A binder for this site on a DUF3781 domain-containing protein from Bacillota faced a mixed surface. Its strands set aromatic and aliphatic side chains among polar and charged ones, beside a helix bearing arginines. Covering such a surface means burying the greasy groups while finding partners for the polar groups that lose their water.

Target sequence: MNQHPLITNIESLHTTSLGVQRIKRNLPICCDDVVAYCKDSILQKHAVIYKQGKNWYCESDGAIWTINAHSYTIITAHLL

Starting binder, a nanobody of 116 residues: QLQLVESGGGLVQAGGSMRLSCAASGTIGNYLMGWHRQAPGKQRELVAKIGGSLTKYDDSVKGRFTISRDNTKNTVYLQMNSLKVEDTAVYYCAAADIVNDYLEYWGQGTQVTVSS

The two are predicted to dock like this:
């Protein structure tokens, strides 16, 4: 019933050119659209989302995504 | 400064079980927590890591070891089942920055000895 704020604001997700570079360096993804990849990861039923400090963290498919909870900027991602 | 103190190590027979605990001096919710081990003459190696709920295990311990955490008690556990002589090592609790997976804090270690 109640949806997580990260999910309800999913269309506000964006990243910077530096964020793209960090994500491509850290994750074994072959696509150019890292924002779409992040959205898909967050929407997985098994995704675990929690807030710590000023960031949302999303754990899905062996990876952890870091998203600023105010701006919805994807800061980075890395494999566990 | 986060301080980590391991406990629960000792002597156990092969095939036995043992549970290690890692008590933290403060809040651990900000950290990826993990266990590493160092056998005599070998380099320290990752055993297991845990984020919020996501876990990763070294292939040599999959199915036998289970990492868990209790953030309300600031404690991390390693349940070790079906122990083998090659599991003999000093086991270290570690905390890594969740954003960068950068290892920041280590415990002093607890000895685990598995006898045949």
């Amino acid at each position: 019933m109640n949806q997580h704020p990260l999910i309800t604001n999913i269309e506000s997700l964006h990243t910077t050119s530096l964020g793209v570079q960090r994500i491509k360096r850290n994750l074994p993804i072959c696509c150019d659209d890292v924002v779409a990849y992040c959205k898909d990861s967050i929407l997985q039923k098994h995704a675990v989302i929690y807030k710590q400090g000023k960031n949302w963290y999303c754990e899905s498919d062996g990876a952890i995504w870091t998203i600023n909870a105010h701006s919805y900027t994807i800061i980075t991602a890395h494999l566990l | 400064q986060l301080q980590l103190v391991e406990s629960g190590g000792g002597l156990v027979q092969a095939g036995g079980s043992m549970r290690l605990s890692c008590a933290a001096s403060g809040t651990i919710g900000n950290y990826l927590m993990g266990w590493h081990r160092q056998a005599p003459g070998k380099q320290r190696e990752l055993v297991a890591k845990i984020g919020g709920s996501l876990t990763k295990y070294d292939d040599s311990v999959k199915g036998r070891f289970t990492i868990s955490r209790d953030n309300t008690k600031n404690t991390v556990y390693l349940q070790m089942n079906s122990l083998k002589v090659e599991d003999t090592a000093v086991y270290y609790c570690a905390a890594a920055d969740i954003v960068n997976d950068y290892l920041e804090y280590w415990g002093q270690g607890t000895q685990v000895t598995v006898s045949s």

All structures were predicted, and every verdict on binding was computed from them, not measured. Numbering runs sequentially along each chain and follows no antibody scheme. Each swap was made in the parent, the best binder up to that step.

## Step 1: Val99Gln

Following Val99Gln in CDR3, the complex showed improved predicted binding, and the variant became the parent. Valine had made a backbone hydrogen bond to target His78, whereas glutamine only grazed the strands. The benefit may have been indirect: binder Asn30 gained a hydrogen bond to target Tyr57, and binder Ile98 gained packing against target Ile64 and a backbone bond to Thr66. Binder Asp101 lost its packing against target His78.

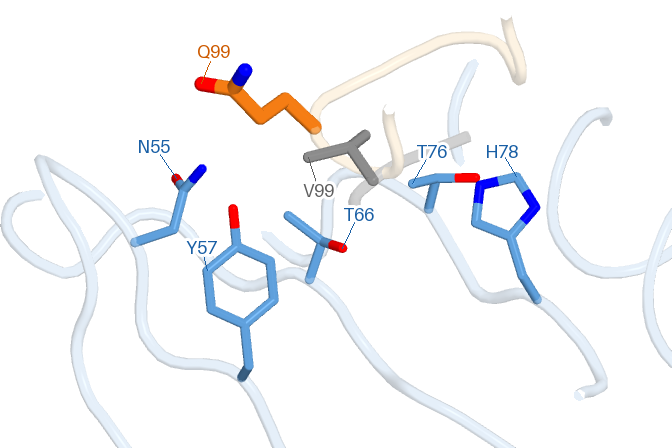
Val99Gln, with the old side chain gray, the new one orange, and target Asn55, Tyr57, Thr66, Thr76 and His78 blue. Each close-up shows one of several predicted models, with close polar atoms joined by dashes; the text counts only contacts that most of the models share.

## Step 2: Lys49Thr

With Lys49Thr in CDR2, the binder's predicted hold loosened greatly. Lysine had rested against target Leu80, and the variant could not be placed reliably on the target. Threonine probably lacked the reach of lysine's long hydrocarbon stem. Lys49 stayed.

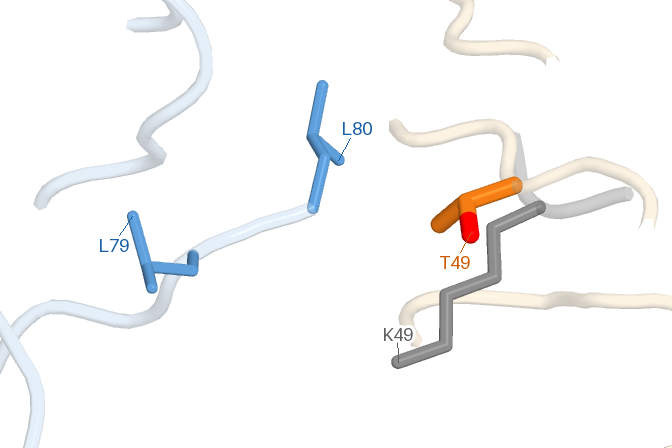
Lys49Thr beside target Leu79 and Leu80.

## Step 3: Ile98Thr

Ile98Thr in CDR3 left the parent as by far the better predicted binder. Isoleucine had nestled among target Tyr57, Ile64 and His78, with a backbone hydrogen bond to Thr66. No dependable arrangement emerged for the variant, plausibly because threonine removed hydrocarbon and brought a hydroxyl to a largely nonpolar patch.

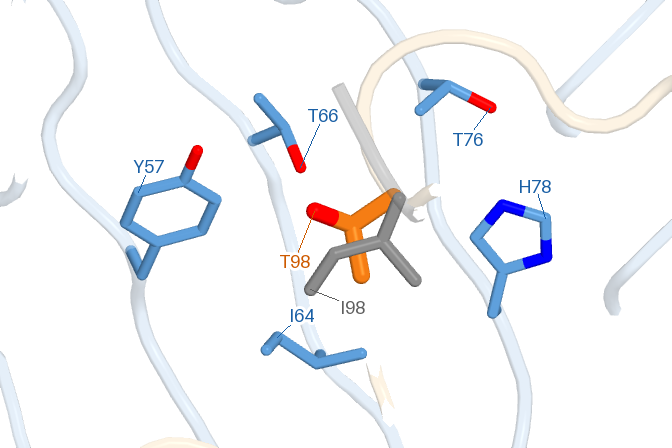
Ile98Thr among target Tyr57, Ile64, Thr66, Thr76 and His78.

## Step 4: Ser53Gly and Asn100Arg

Ser53Gly in CDR2 with Asn100Arg in CDR3 gave a binder predicted to be far looser than the parent. Ser53 had hydrogen-bonded to target Glu59 through both backbone and side chain, while binder Asn100 had only brushed the target. The variant's placement was uncertain. Glycine removes a hydroxyl and frees the backbone, but this pair alone could not assign the blame.

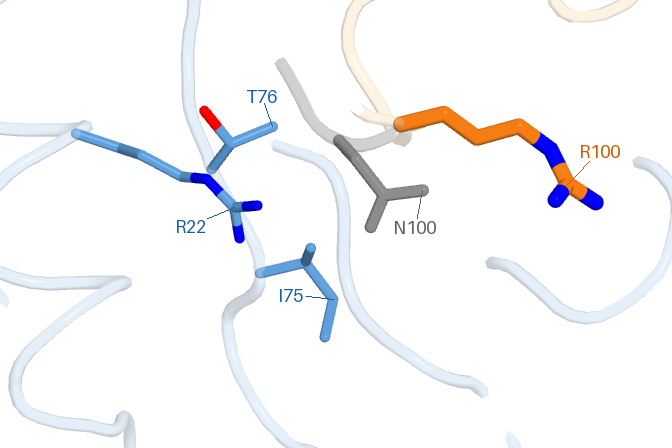
Asn100Arg near target Arg22, Ile75 and Thr76, with the variant laid onto the parent's pose.

## Step 5: Lys56Arg

The Lys56Arg variant was expected to bind about as well as the parent, which was retained. Both CDR2 residues lay against target Leu80 and hydrogen-bonded to its backbone. Either long stem tipped with a positively charged donor apparently served.

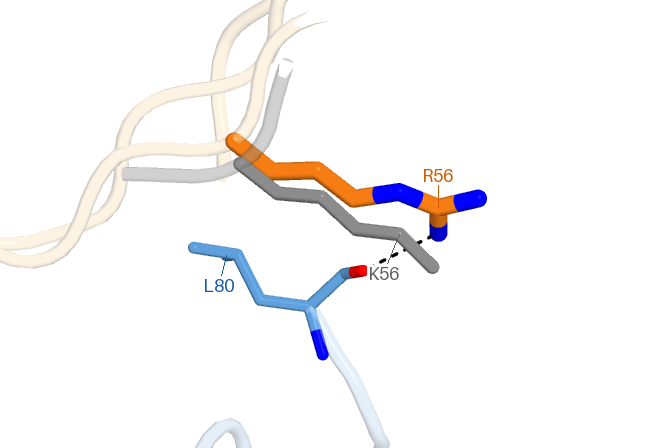
Lys56Arg beside target Leu80.

## Step 6: Ser53Arg and Asn100Asp

Computed binding after Ser53Arg and Asn100Asp remained comparable, and neither swap was kept. Arg53 preserved the backbone bond to target Glu59 and traded serine's side-chain bond for packing against target Val48. Asp100 stayed peripheral, and binder Asp101 lost a salt bridge to target Arg25. Gains and losses may have cancelled.

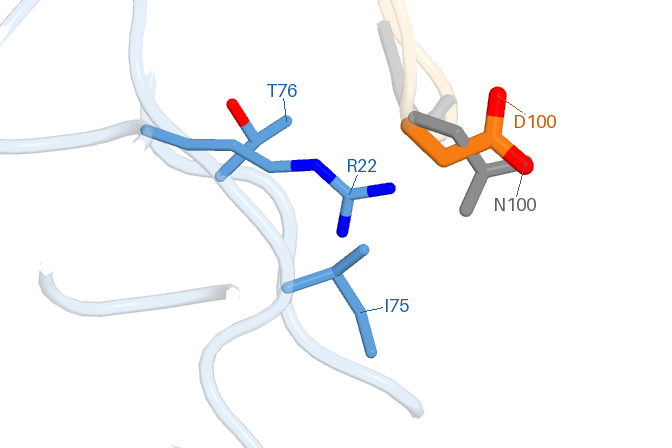
Asn100Asp near target Arg22, Ile75 and Thr76.

## Step 7: Asn100Arg

Following Asn100Arg alone, predicted binding improved, giving a new parent. Where asparagine had skimmed the surface, arginine settled against target Ile75. That packing seemingly outweighed both the nearby positive charge of target Arg22 and the loss of binder Asp101's salt bridge to target Arg25. The result also implicated Ser53Gly in the loss at step 4.

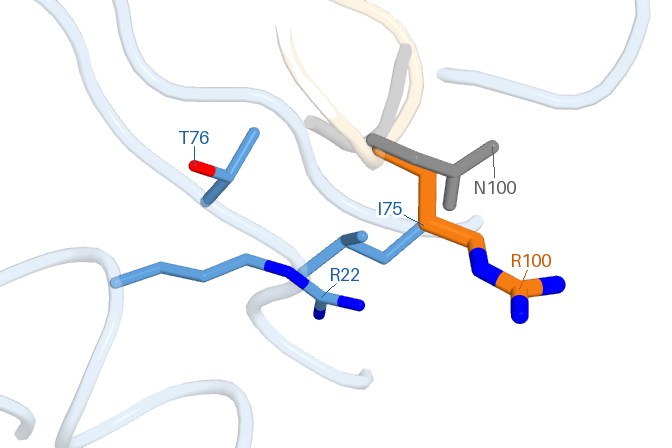
Asn100Arg with target Arg22, Ile75 and Thr76.

## Step 8: Arg100His

With Arg100His, the modelled grip on the target loosened, so arginine stayed. Histidine still leaned on target Ile75, avoided the like-charge pairing with Arg22 and added a backbone bond to His78. Binder Asp101 even regained its salt bridge. These apparently favorable contacts did not explain the decline.

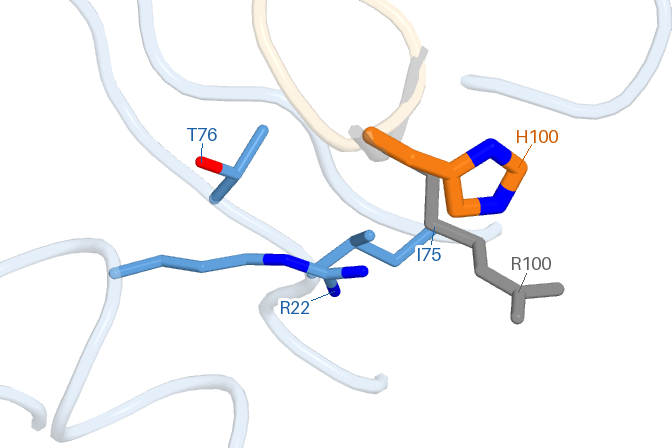
Arg100His near target Arg22, Ile75 and Thr76.

## Step 9: Lys49Ala and Gly52Tyr

When Lys49Ala and Gly52Tyr entered CDR2 together, the parent remained much the better predicted binder. Lys49 had touched target Leu80, and the backbone of binder Gly52 had bonded to target Tyr50 and Glu59. The variant found no convincing position. Lost reach at 49, crowding at 52, or both could have been responsible.

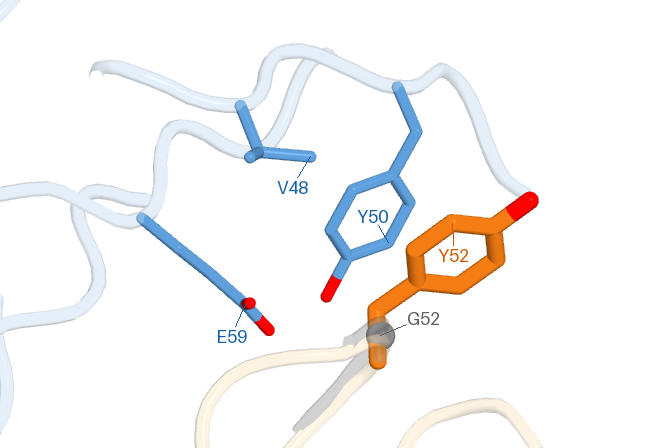
Gly52Tyr beside target Val48, Tyr50 and Glu59.

## Step 10: Ile98Leu and Gln99Val

Ile98Leu with Gln99Val, which restored the starting valine, gave a binder predicted to be tighter than the parent, and both were carried forward. Leucine kept isoleucine's contacts, and position 99 remained marginal. Elsewhere, binder Asp97 gained a backbone bond to target His78, and binder Asp101 engaged target Arg25 and Asn26. Binder Arg100 was no longer close to target Arg22, although binder Asn30 lost its bond and packing with target Tyr57. CDR3 may have seated better, but neither swap could be credited alone.

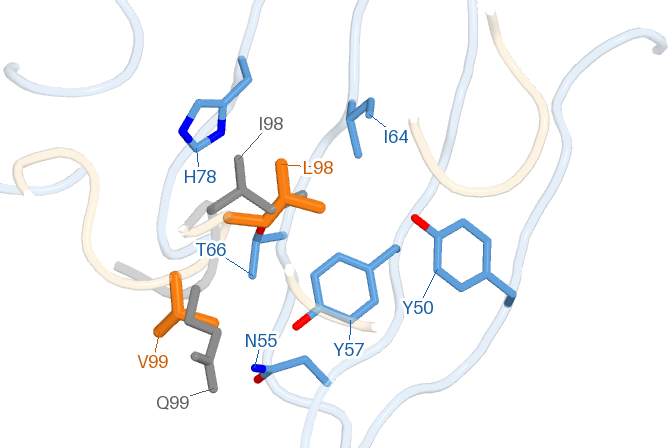
Ile98Leu and Gln99Val with target Tyr50, Asn55, Tyr57, Ile64, Thr66 and His78.

## Step 11: Leu32Met and Asp101Arg

The variant with Leu32Met in CDR1 and Asp101Arg in CDR3 was expected to bind far less tightly, and was dropped. Leucine had contacted target Leu80, while aspartate had formed a salt bridge with target Arg25 and hydrogen bonds to Asn26, Thr76 and His78. No trustworthy complex emerged. Charge reversal opposite target Arg25 was a plausible cause, though methionine may have contributed.

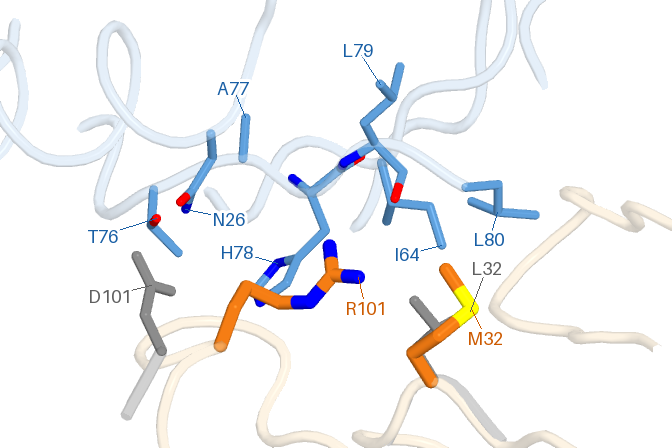
Asp101Arg and Leu32Met, laid onto the parent's pose, with target residues including Asn26, Ile64, Thr76, His78 and Leu80.

## Step 12: Asn30Val and Lys49Gln

Predicted binding after Asn30Val and Lys49Gln deteriorated sharply, and the parent stood. In CDR1, asparagine and valine alike only skirted target Gln52 and Tyr57. Glutamine gave up most of lysine's contact with target Leu80, and binder Asp101 lost its bond to target His78. Step 2 made position 49 the likelier cause, though it was not isolated here.

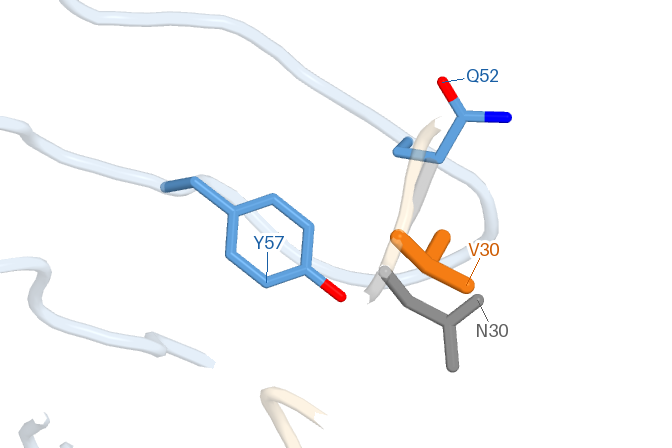
Asn30Val near target Gln52 and Tyr57.

## Step 13: Tyr102Thr

Following Tyr102Thr, the complex showed essentially unchanged predicted binding, and tyrosine was retained. Neither residue at this CDR3 position touched the target consistently, which probably explained why losing the ring mattered so little.

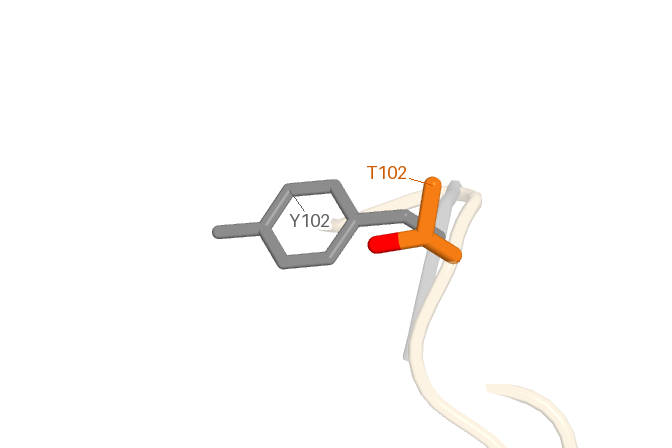
Tyr102Thr, with no target residue close enough to be drawn.

## Step 14: Asp101Glu

With Asp101Glu, the computed hold slackened, so aspartate stayed. Glutamate kept the links to target Arg25, Asn26 and Thr76 and reached Arg22, while binder Tyr102 gained a bond to target Arg25. However, packing against target Thr76 disappeared, as did the bonds from binder positions 97 and 101 to target His78. The extra methylene apparently disturbed the fit despite the conserved charge.

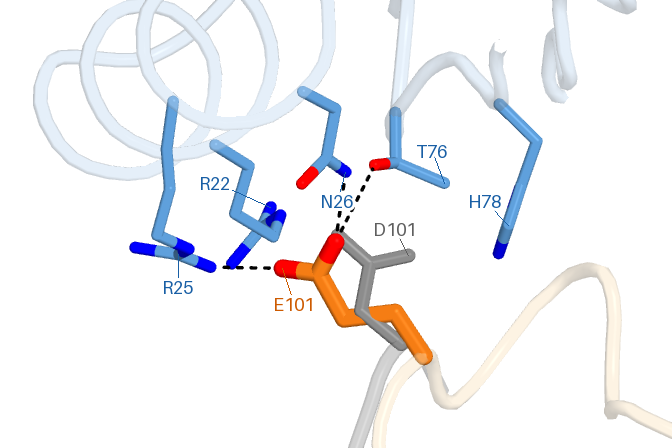
Asp101Glu among target Arg22, Arg25, Asn26, Thr76 and His78.

## Step 15: Ser53Tyr and Lys56Phe

Introducing Ser53Tyr and Lys56Phe left the parent far ahead in predicted binding. The original side chains had bonded to target Glu59 and Leu80, but neither ring found a lasting contact. The binder shifted, its Leu32 and Leu54 leaving target Leu80, and Leu54 also leaving target Gly62. Together, the bulky replacements seemed to have unseated CDR2.

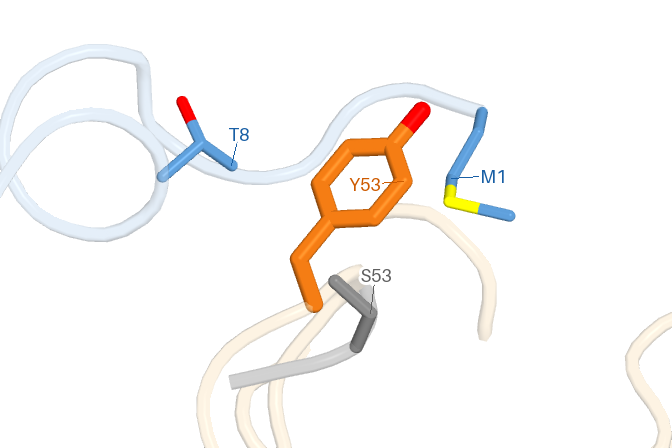
Ser53Tyr near target Met1 and Thr8, with the old binder laid onto the new pose.

## Step 16: Leu54Tyr and Asp101Ser

Leu54Tyr with Asp101Ser yielded a binder modelled as far looser, and neither was kept. In CDR2, Leu54 had lain against target Glu59, Gly62 and Leu80, with a backbone bond to Glu59. The variant had no well-defined placement. Tyrosine may have fitted poorly there, and serine could not replace aspartate's salt bridge to target Arg25, but the effects were inseparable.

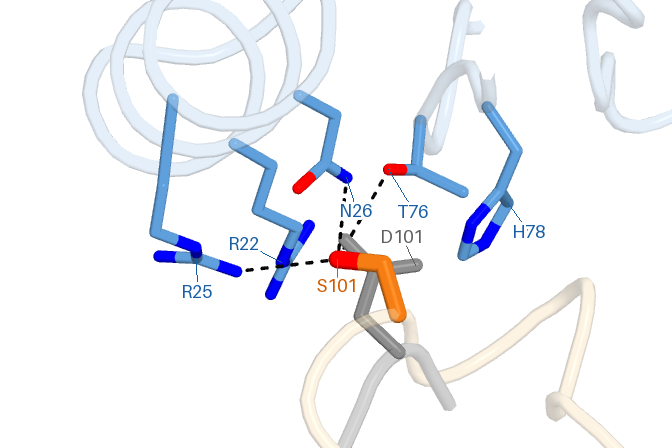
Asp101Ser with target Arg22, Arg25, Asn26, Thr76 and His78.

## Step 17: Thr55Leu

The Thr55Leu variant was expected to bind less tightly than the parent and was set aside. Both CDR2 residues made only glancing contact with target Leu80, so the local contacts offered no explanation. Binder Asp101 gained packing against target Arg22 but lost its bond to His78, suggesting an indirect effect.

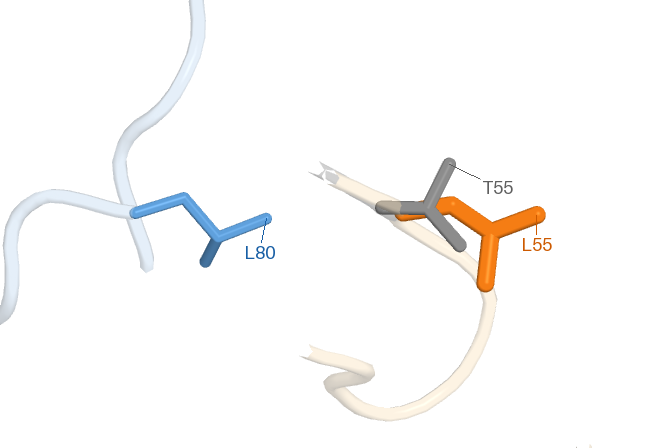
Thr55Leu beside target Leu80.

## Step 18: Leu98Met

Modelled binding after Leu98Met deteriorated, and leucine stayed. Methionine met the same target residues, Tyr57, Ile64 and His78, and kept the backbone bond to Thr66. The contacts did not distinguish the two, though a flexible, unbranched chain may have cost more to immobilize.

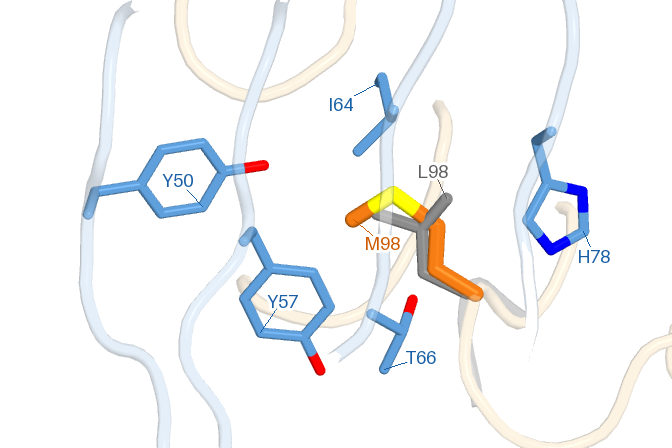
Leu98Met among target Tyr50, Tyr57, Ile64, Thr66 and His78.

## The resulting design

The best design was that of step 10, which differed from the start by Ile98Leu and Asn100Arg. It was predicted to bind far better than the start, with moderate confidence in the modelled interface.

Final sequence: QLQLVESGGGLVQAGGSMRLSCAASGTIGNYLMGWHRQAPGKQRELVAKIGGSLTKYDDSVKGRFTISRDNTKNTVYLQMNSLKVEDTAVYYCAAADLVRDYLEYWGQGTQVTVSS

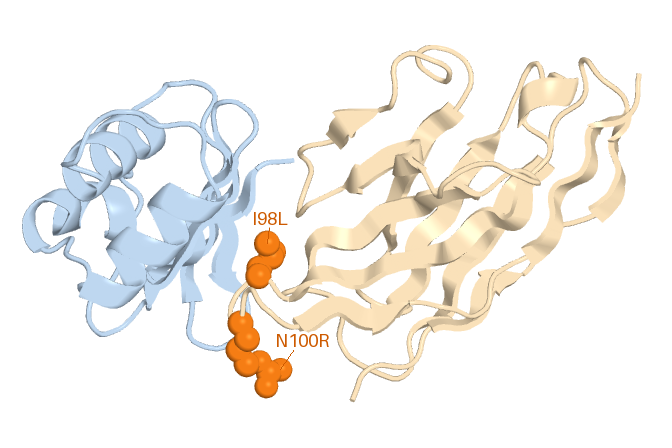
The whole final complex, with the target pale blue, the binder pale orange, and the side chains changed by Ile98Leu and Asn100Arg as orange spheres.

The predictions favored a binder anchored in two regions. In the first, the backbone of binder residues 52 to 54 bonded to target Glu59, while binder Leu32, Lys49, Leu54 and Lys56 gathered around target Leu80. Position 49 did best with lysine, and position 56 accepted lysine or arginine.

In the second, CDR3 did best with a branched hydrophobic residue at 98 against target Tyr57, Ile64 and His78, arginine at 100 (which gained contact with target Ile75 when introduced), and the short acid aspartate at 101 facing target Arg25 and Asn26. Binder position 102 tolerated threonine.

Single swaps argued against threonine at binder position 49, leucine at 55, threonine or methionine at 98, histidine at 100 and glutamate at 101. Paired swaps counselled, less certainly, against glycine at 53, aromatic rings along the contact face of CDR2, and removing or reversing the negative charge at 101.